# Designing a minibinder against endoribonuclease YbeY

A phenylalanine on a lysine-rich helix is the landmark of this site on endoribonuclease YbeY, from an Actinomycetota bacterium. Nearby strands and loops add a mixture of aromatic, aliphatic and charged side chains.

Target sequence: MPFKDCISRFRLNSCWQFTEGFNLKVFVLNRQDKIIIDLNLFKKVASYIAGKFDRDNKTELNVIFTDRNEIRQLNKKYRNKDIPTDVLSFSYNQIVDQKSRKIKEAFNREHGFSMVGEIIISPEVALENIDSSIKDSDKDWNLNRELSLLIIHGILHIYNYDHEERYDRIGMESLQNSLINDVRINFNI

The binder has 64 residues and meets the site through its N-terminal loop, helix 1 and helix 3.

Starting sequence: MKKKKGRFDFLELLDMAEKAAKNKDAAEELAKEYGLDDIDVDDVKNDEDLIDAAAEILIKLAKK

Predicted complex (target, then binder):
Amino acid sequence: MPFKDCISRFRLNSCWQFTEGFNLKVFVLNRQDKIIIDLNLFKKVASYIAGKFDRDNKTELNVIFTDRNEIRQLNKKYRNKDIPTDVLSFSYNQIVDQKSRKIKEAFNREHGFSMVGEIIISPEVALENIDSSIKDSDKDWNLNRELSLLIIHGILHIYNYDHEERYDRIGMESLQNSLINDVRINFNI
Amino acid sequence: MKKKKGRFDFLELLDMAEKAAKNKDAAEELAKEYGLDDIDVDDVKNDEDLIDAAAEILIKLAKK
């Protein structure tokens, strides 16, 4: 059999190899020029990780790399913190404002795809946060690993609310560690 | 400026659409600001029509 156990059907958080029928689009937007970013790598990483959790047809996810100043402005506007941060994530499956939810629903009907979330990252701030001991042993790997970890954090946040599953802090840390190790192996980072 | 190249993120689009959904004048002002001349709010009769107009503005801005 060249296919890998495609007869079996399990939940995504169970061991399986087949998720036919899902149609997730990931867009990676680069809005900064301070740090060189391999956009194709992170499109693949985000698609791979989000594909493990996405259960809907015709969904969209944005990953946005922005500069320190722009992410500081977003952090101030949406989190009331006037300080740069490495990542902000927004889930659009749980929009509380009823008018905003109706607008999103109308947009999804006309667009044909549902925007489930956005992950906004400052590579500048991520680079500053890298542990120097790890940096000494694998500098280029450390930044790609750090950005992948931030993408994983954002995806878990977006889909954790969407799936109504509860993860305590220890469970979330264990899942994140498993996912980053999987990414390191599959994308050689 | 390279920072504004490409598509609006959805957070920006949603913020603009919410502003446009306040009333007819707000929707018309936003459409004019971004050169969306084919959006006509004269037929808006209720909040649902206004929400549909705001969604149309959002869709046209997303098609960059």

All structures and binding outcomes described here come from computational prediction, not from measurement.

## 1. D9T

Replacing Asp9 in the binder's loop with threonine is predicted to be very helpful, and this candidate becomes the working design. The aspartate forms a salt bridge with target Arg31, but also holds a negative charge close to target Glu118. Threonine gives up the bridge and stays against target Ile64. Relief of the repulsion probably outweighs the lost ion pair.

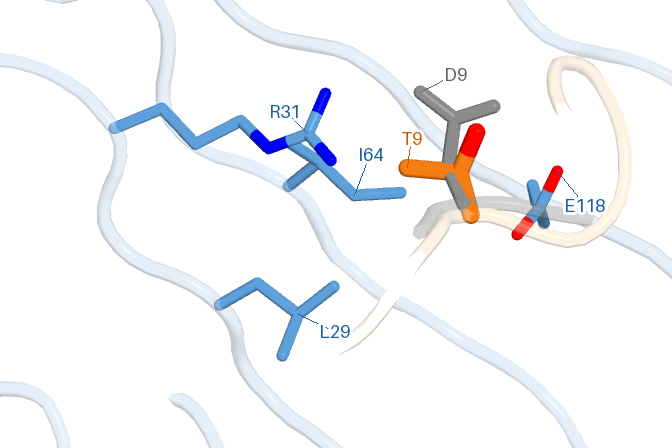
D9T beside target Arg31, Ile64 and Glu118, with the old side chain in gray, the new one in orange and the target's residues in blue. Dashes in these pictures mark polar contacts in a single prediction; only those that persist from model to model count as bonds in the text.

## 2. K3N/L11Q/D52L

K3N/L11Q/D52L ranks about level with the working design and is not kept. On helix 1, Gln11 lies against target Tyr78 and Phe90 as leucine does, and adds a hydrogen bond to target Tyr92. The binder's Asn3 only grazes target Arg31, and position 52 has no lasting contact either way. The new bond may merely repay the cost of taking an amide out of water.

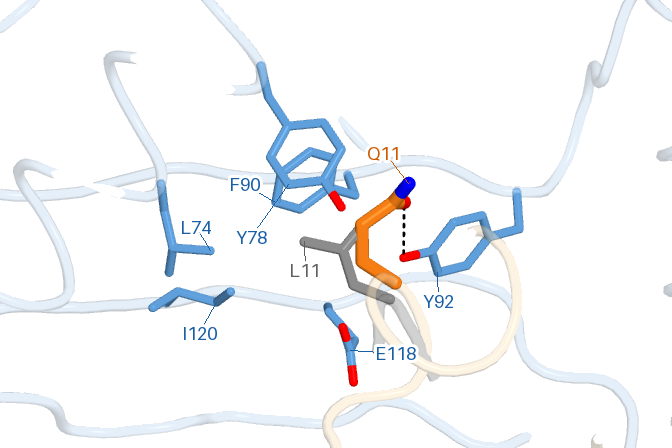
L11Q among target Tyr78, Phe90, Tyr92 and Glu118.

## 3. R7L

The loop change R7L is predicted to be harmless but brings no gain, so Arg7 stays. Leucine retains the contact with target Leu29, while losing the one with Phe27, the salt bridge to Glu60 and the backbone hydrogen bond to Arg31. Either these interactions are worth little, or contacts regained between helix 1 and target Lys99 and Ser100 offset them.

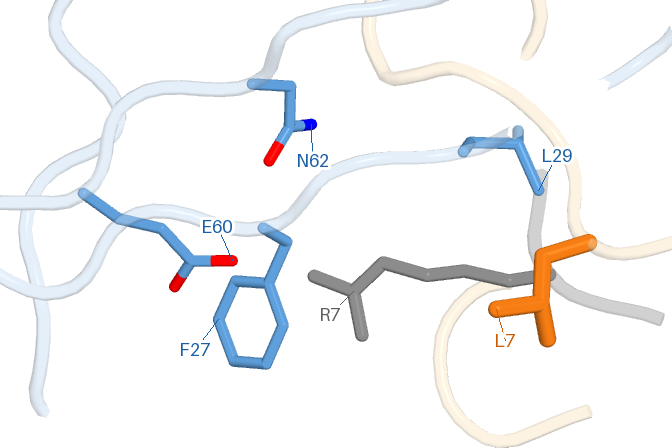
R7L near target Phe27, Leu29 and Glu60.

## 4. L11Q/A54G/A62Y

With L11Q/A54G/A62Y the binder ranks better, and all three changes are carried forward. On helix 3, Ala62 reaches only target Phe107. Tyrosine extends to target His111 and Met115 as well, and hydrogen-bonds to the target's strand residues Glu60 and Asn62. A ring tipped with a hydroxyl suits such a boundary between nonpolar and polar surface.

Binder Gln11 adds packing and hydrogen bonding with target Tyr92, while Gly54 gives up a faint contact with target Ile103. Tyr62 is a plausible source of the gain, though no candidate isolates it.

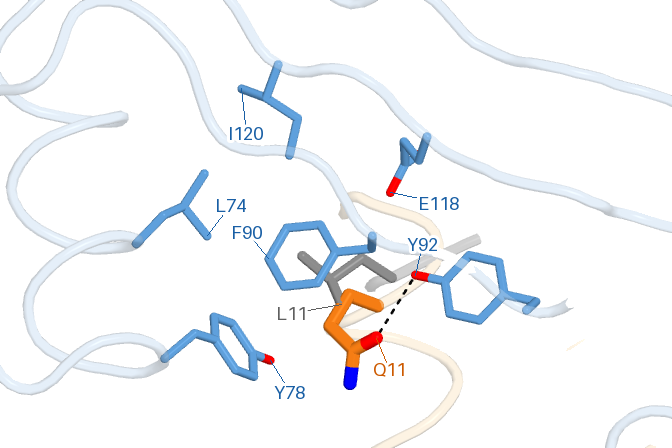
L11Q with target Tyr78, Phe90, Tyr92 and Glu118 around it.

## 5. A21H

A21H, on helix 1, ranks far worse and is discarded. Alanine sits against target Lys99 and makes a backbone hydrogen bond to it; histidine keeps the contact without the bond. The binder's loop also loses its backbone hydrogen bonds to target Arg31 and its contact with Ile120. The larger side chain may prevent a close approach here, disturbing the fit farther away.

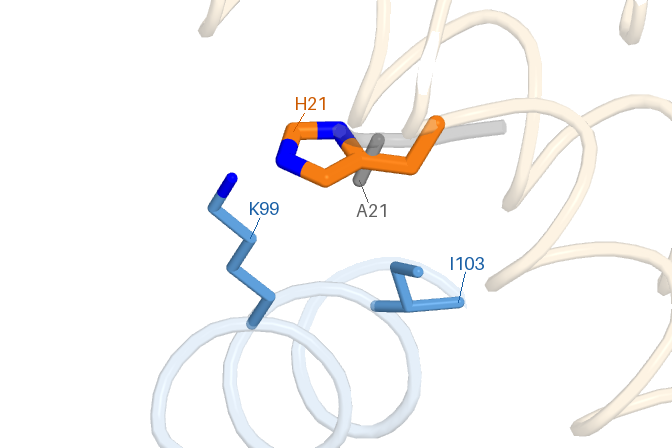
A21H next to target Lys99 and Ile103.

## 6. Q11M

Methionine in place of binder Gln11 is predicted to be harmless, and the working design stays as it is. Met11 covers the same target rings, Tyr78, Phe90 and Tyr92, and preserves the backbone hydrogen bonds to Tyr92 and Glu118. The side-chain bond to Tyr92 disappears at no evident cost, which suggests that fit matters more here than the amide.

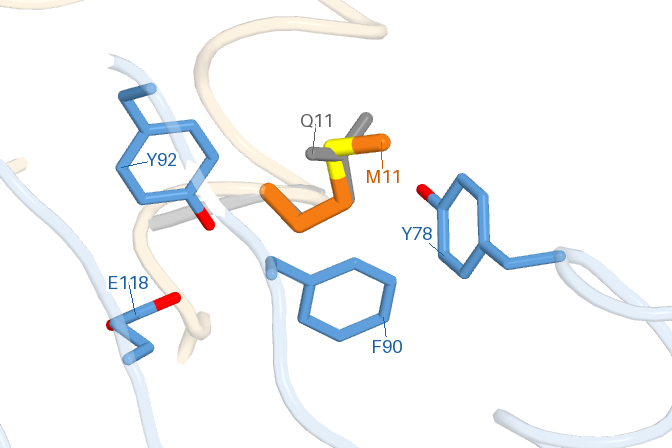
Q11M facing target Tyr78, Phe90 and Tyr92.

## 7. F10L/Q11K/D15Q/E48M

The combination F10L/Q11K/D15Q/E48M is predicted to be very harmful and is dropped. On helix 1, Leu10 no longer reaches target Phe107, and Lys11 loses the packing against target Tyr78, Phe90 and Tyr92. Position 15 remains marginal, while Met48 on helix 3 removes a salt bridge to target Lys102. The whole binder shifts on the site. Lost contact with the aromatic residues is a likely cause, but the four changes cannot be separated.

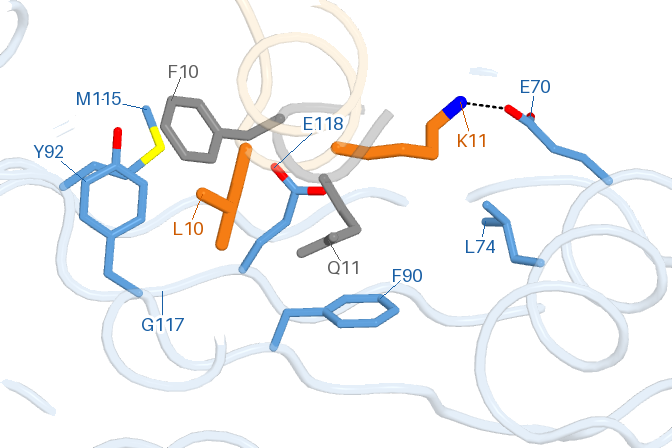
F10L and Q11K near target Phe90, Tyr92, Met115 and Glu118.

## 8. F10W

F10W leaves the ranking essentially unchanged, so Phe10 is retained. Tryptophan occupies the same space among target Tyr92, Phe107 and Met115, keeps the backbone hydrogen bond to Glu118 and also reaches Lys104. Meanwhile, binder Tyr62 loses touch with target Met115. The pocket appears to accept a larger aromatic ring without rewarding it.

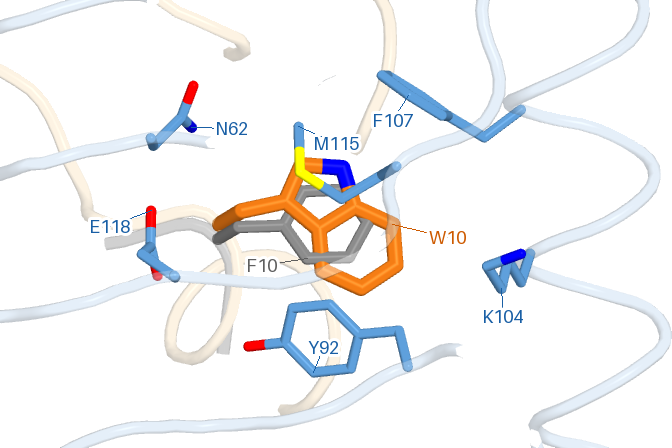
F10W among target Tyr92, Lys104, Phe107 and Met115.

## 9. F10E/D15R/E18Q

The candidate carrying F10E/D15R/E18Q ranks far worse and is set aside. Glu10 gains a salt bridge to target Lys104, but abandons Tyr92 and Phe107 and lies against the acidic Glu118. Farther along helix 1, Arg15 brings a positive charge near target Lys77, and Gln18 loses the hydrogen bond to target Ser100. The binder moves from its previous placement, plausibly because lost ring packing and like-charge repulsion act together.

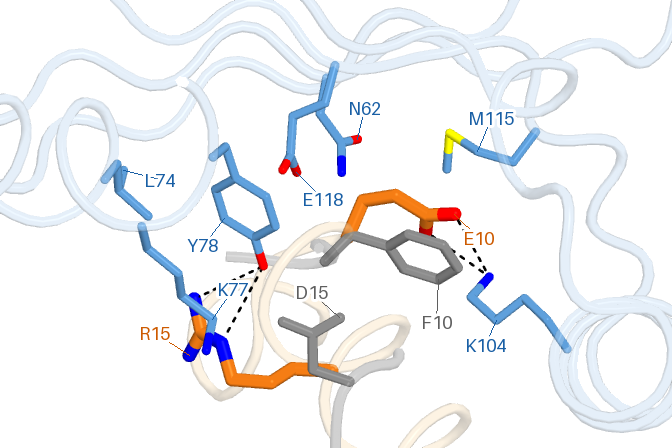
F10E and D15R with target Lys77, Lys104, Met115 and Glu118.

## 10. Q11W

Tryptophan at binder position 11 is predicted to be harmful, and glutamine stays. The residue's backbone hydrogen bonds survive, but its side chain trades target Tyr78 and Tyr92 for Leu74, Glu118 and Ile120. Binder Thr9 and Glu12 lose their own contacts with target Ile120 and Leu74, respectively. Since leucine, glutamine and methionine are all tolerated, the rigid indole is probably too bulky and displaces its neighbours.

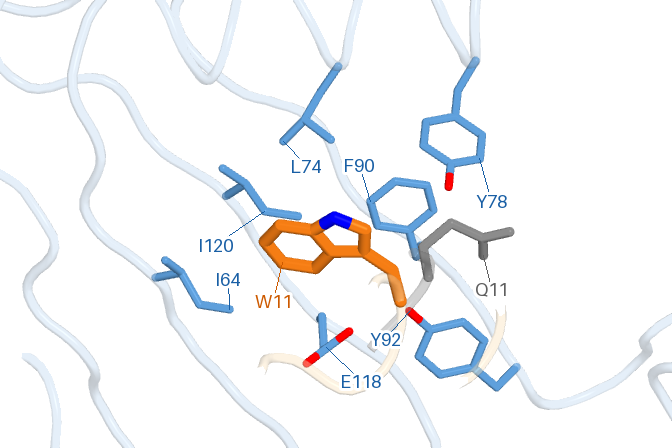
Q11W amid target Leu74, Tyr78, Phe90, Tyr92 and Ile120.

## 11. F8W/T9F/I51E/Y62Q

F8W/T9F/I51E/Y62Q ranks worse than the working design and is not adopted. In the loop, Phe9 spreads onto target Arg31, Glu70 and Leu74, but Trp8 loses the backbone hydrogen bond to Arg31. On helix 3, Glu51 lets go of target Lys99. Gln62 retains only target Phe107, without tyrosine's hydrogen bonds or broader packing. The losses on helix 3 may outweigh the wider coverage by Phe9, although any of the four changes could contribute.

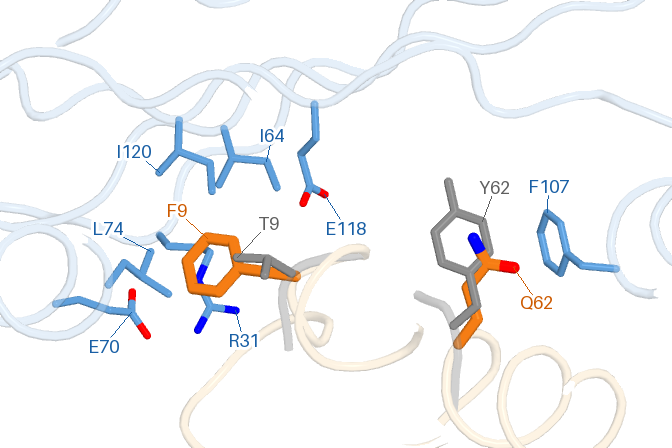
T9F and Y62Q with target Arg31, Ile64, Leu74, Phe107 and Ile120.

## 12. E18T

The helix 1 change E18T is predicted to be helpful and enters the working design. Threonine hydrogen-bonds to target Ser100, as glutamate does, and now rests against Lys99, which binder Ile51 ceases to touch. A short, neutral side chain may make that bond at a lower cost in flexibility and desolvation, while offering a methyl group to the lysine's hydrocarbon stem.

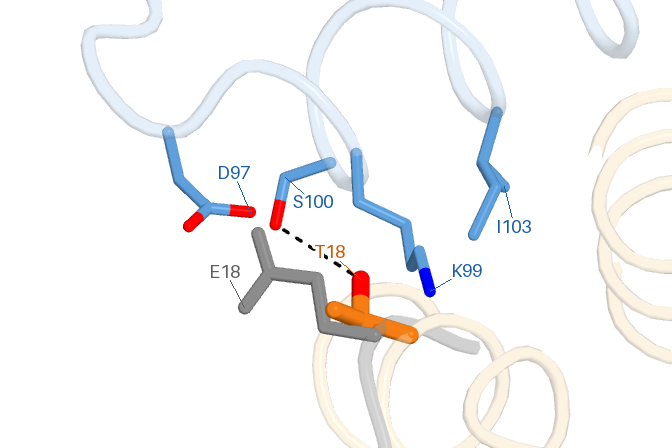
E18T beside target Asp97, Lys99 and Ser100.

## 13. F10L/E12V/A21G/K63N

Together, F10L/E12V/A21G/K63N rank far worse, and none is retained. Leu10 keeps target Tyr92 and Met115 but loses Lys104 and Phe107. Val12 only skims target Leu74 and Tyr78, where glutamate lies snugly. Gly21 preserves the backbone bond to target Lys99 without alanine's packing, and Asn63 drops already faint contacts. Helix 1 thus thins at several points, which probably explains the result. Leucine at position 10 again accompanies a large setback, though it is never tested alone.

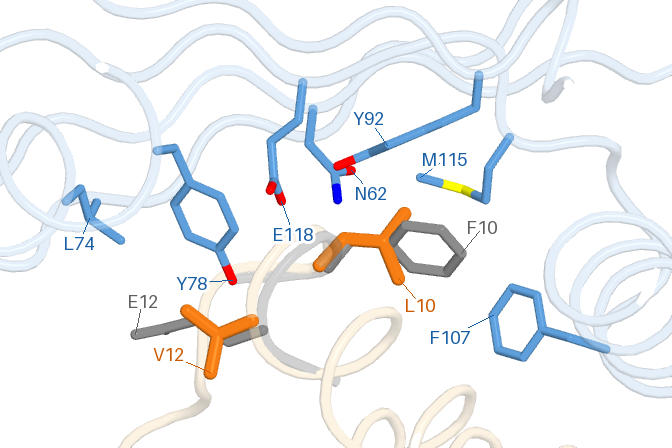
F10L and E12V near target Leu74, Tyr78, Tyr92 and Phe107.

## 14. K5N/F8Y/D52E/I59L

The set K5N/F8Y/D52E/I59L ranks better and becomes the working design. On helix 3, Leu59 keeps isoleucine's contacts with target Phe107 and Glu110 and adds His111. Glu52, longer than aspartate, reaches a salt bridge with target Arg109. In the loop, Asn5 stays clear of the target and Tyr8 maintains the backbone bond to target Arg31. Binder Arg7 and Gln11 lose backbone bonds to target Arg31 and Glu118, respectively. A better fit along helix 3 could account for the gain, but this candidate cannot assign it to one change.

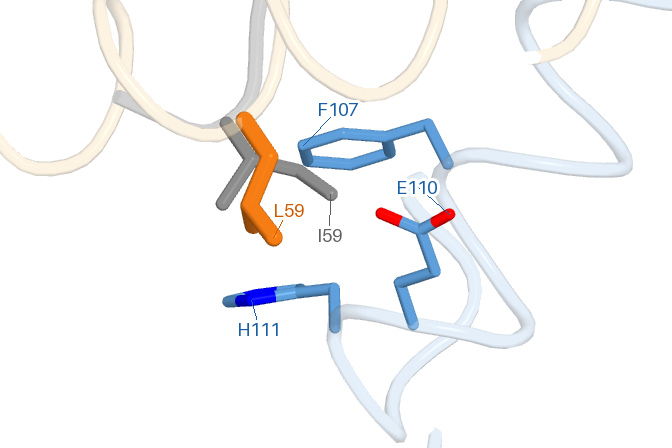
I59L against target Phe107, Glu110 and His111.

## 15. E52A

Trimming binder Glu52 to alanine is predicted to be harmless, with no advantage, so glutamate remains. The salt bridge to target Arg109 vanishes, as does the contact between binder Ile51 and target Lys99. The bridge is therefore unlikely to explain the previous gain. Surface ion pairs often contribute little, because water solvates both partners well.

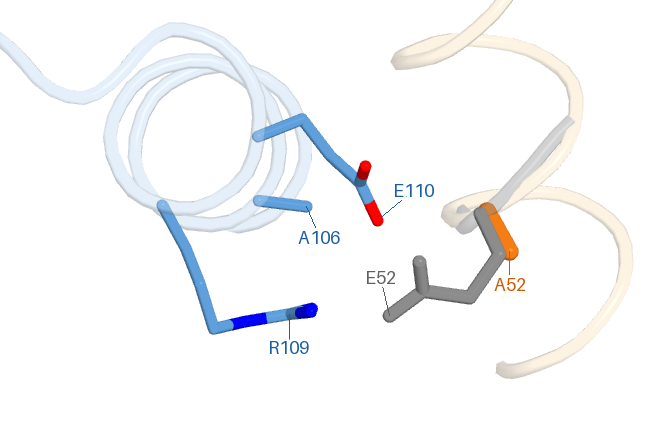
E52A opposite target Ala106, Arg109 and Glu110.

## 16. L14F/D15N/E52Q

L14F/D15N/E52Q is predicted to be harmful and is not carried forward. Phe14 reaches beyond target Tyr92 to Ile95, Ser100 and Lys104, while binder Phe10 loses its contact with that lysine. Asn15 stays against target Tyr78 but lacks aspartate's hydrogen bond, and Gln52 gives up the bridge to target Arg109. Because that bridge appears dispensable, crowding by Phe14 or the missing bond at position 15 is the likelier cause.

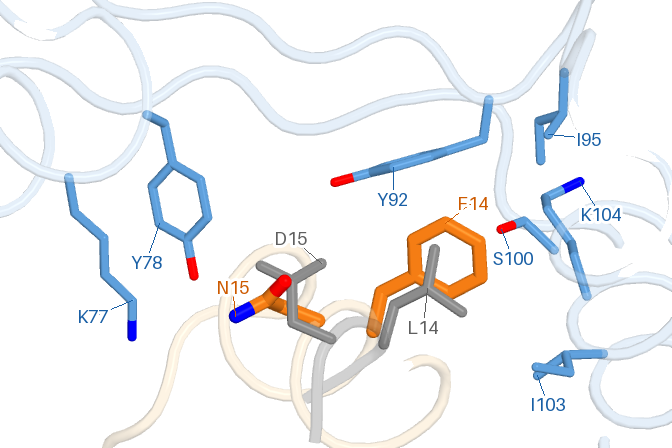
L14F and D15N with target Tyr78, Tyr92, Ile95 and Lys104.

## The final design

Candidate 14 is the best overall. It carries K5N/F8Y/D9T/L11Q/E18T/D52E/A54G/I59L/A62Y, ranks far better than the starting design and has a confidently predicted interface.

Final sequence: MKKKNGRYTFQELLDMATKAAKNKDAAEELAKEYGLDDIDVDDVKNDEDLIEAGAEILLKLYKK

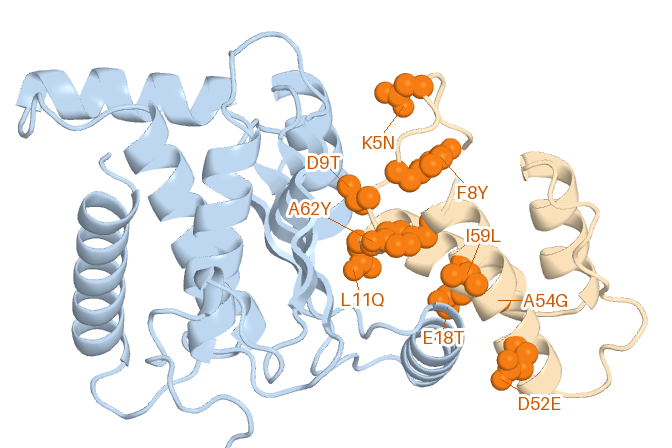
The final complex, with the target in pale blue, the binder in pale orange and the side chains that differ from the start as orange spheres.

## What this target wants from a binder

The predictions favor an aromatic residue at binder position 10, either phenylalanine or tryptophan, set among target Tyr92, Phe107 and Met115. Position 11 suits a medium-sized, uncharged side chain against target Tyr78 and Phe90. Threonine is favored over the original acids at position 9, near target Glu118, and at position 18, beside target Ser100. Each threonine is supported by a single-change comparison, as is alanine over histidine at position 21, against target Lys99.

On helix 3, the favored designs cover target Phe107 and His111 with Leu59 and Tyr62, and the tyrosine also hydrogen-bonds to target Glu60 and Asn62. This evidence comes from combined changes and is less specific.

The predictions argue against an acid near target Glu118, bulky rings at binder positions 11 and 21 and, more tentatively, removal of the ring at position 10. They give little reward for peripheral salt bridges, or for a large side chain that gains contacts at its neighbours' expense.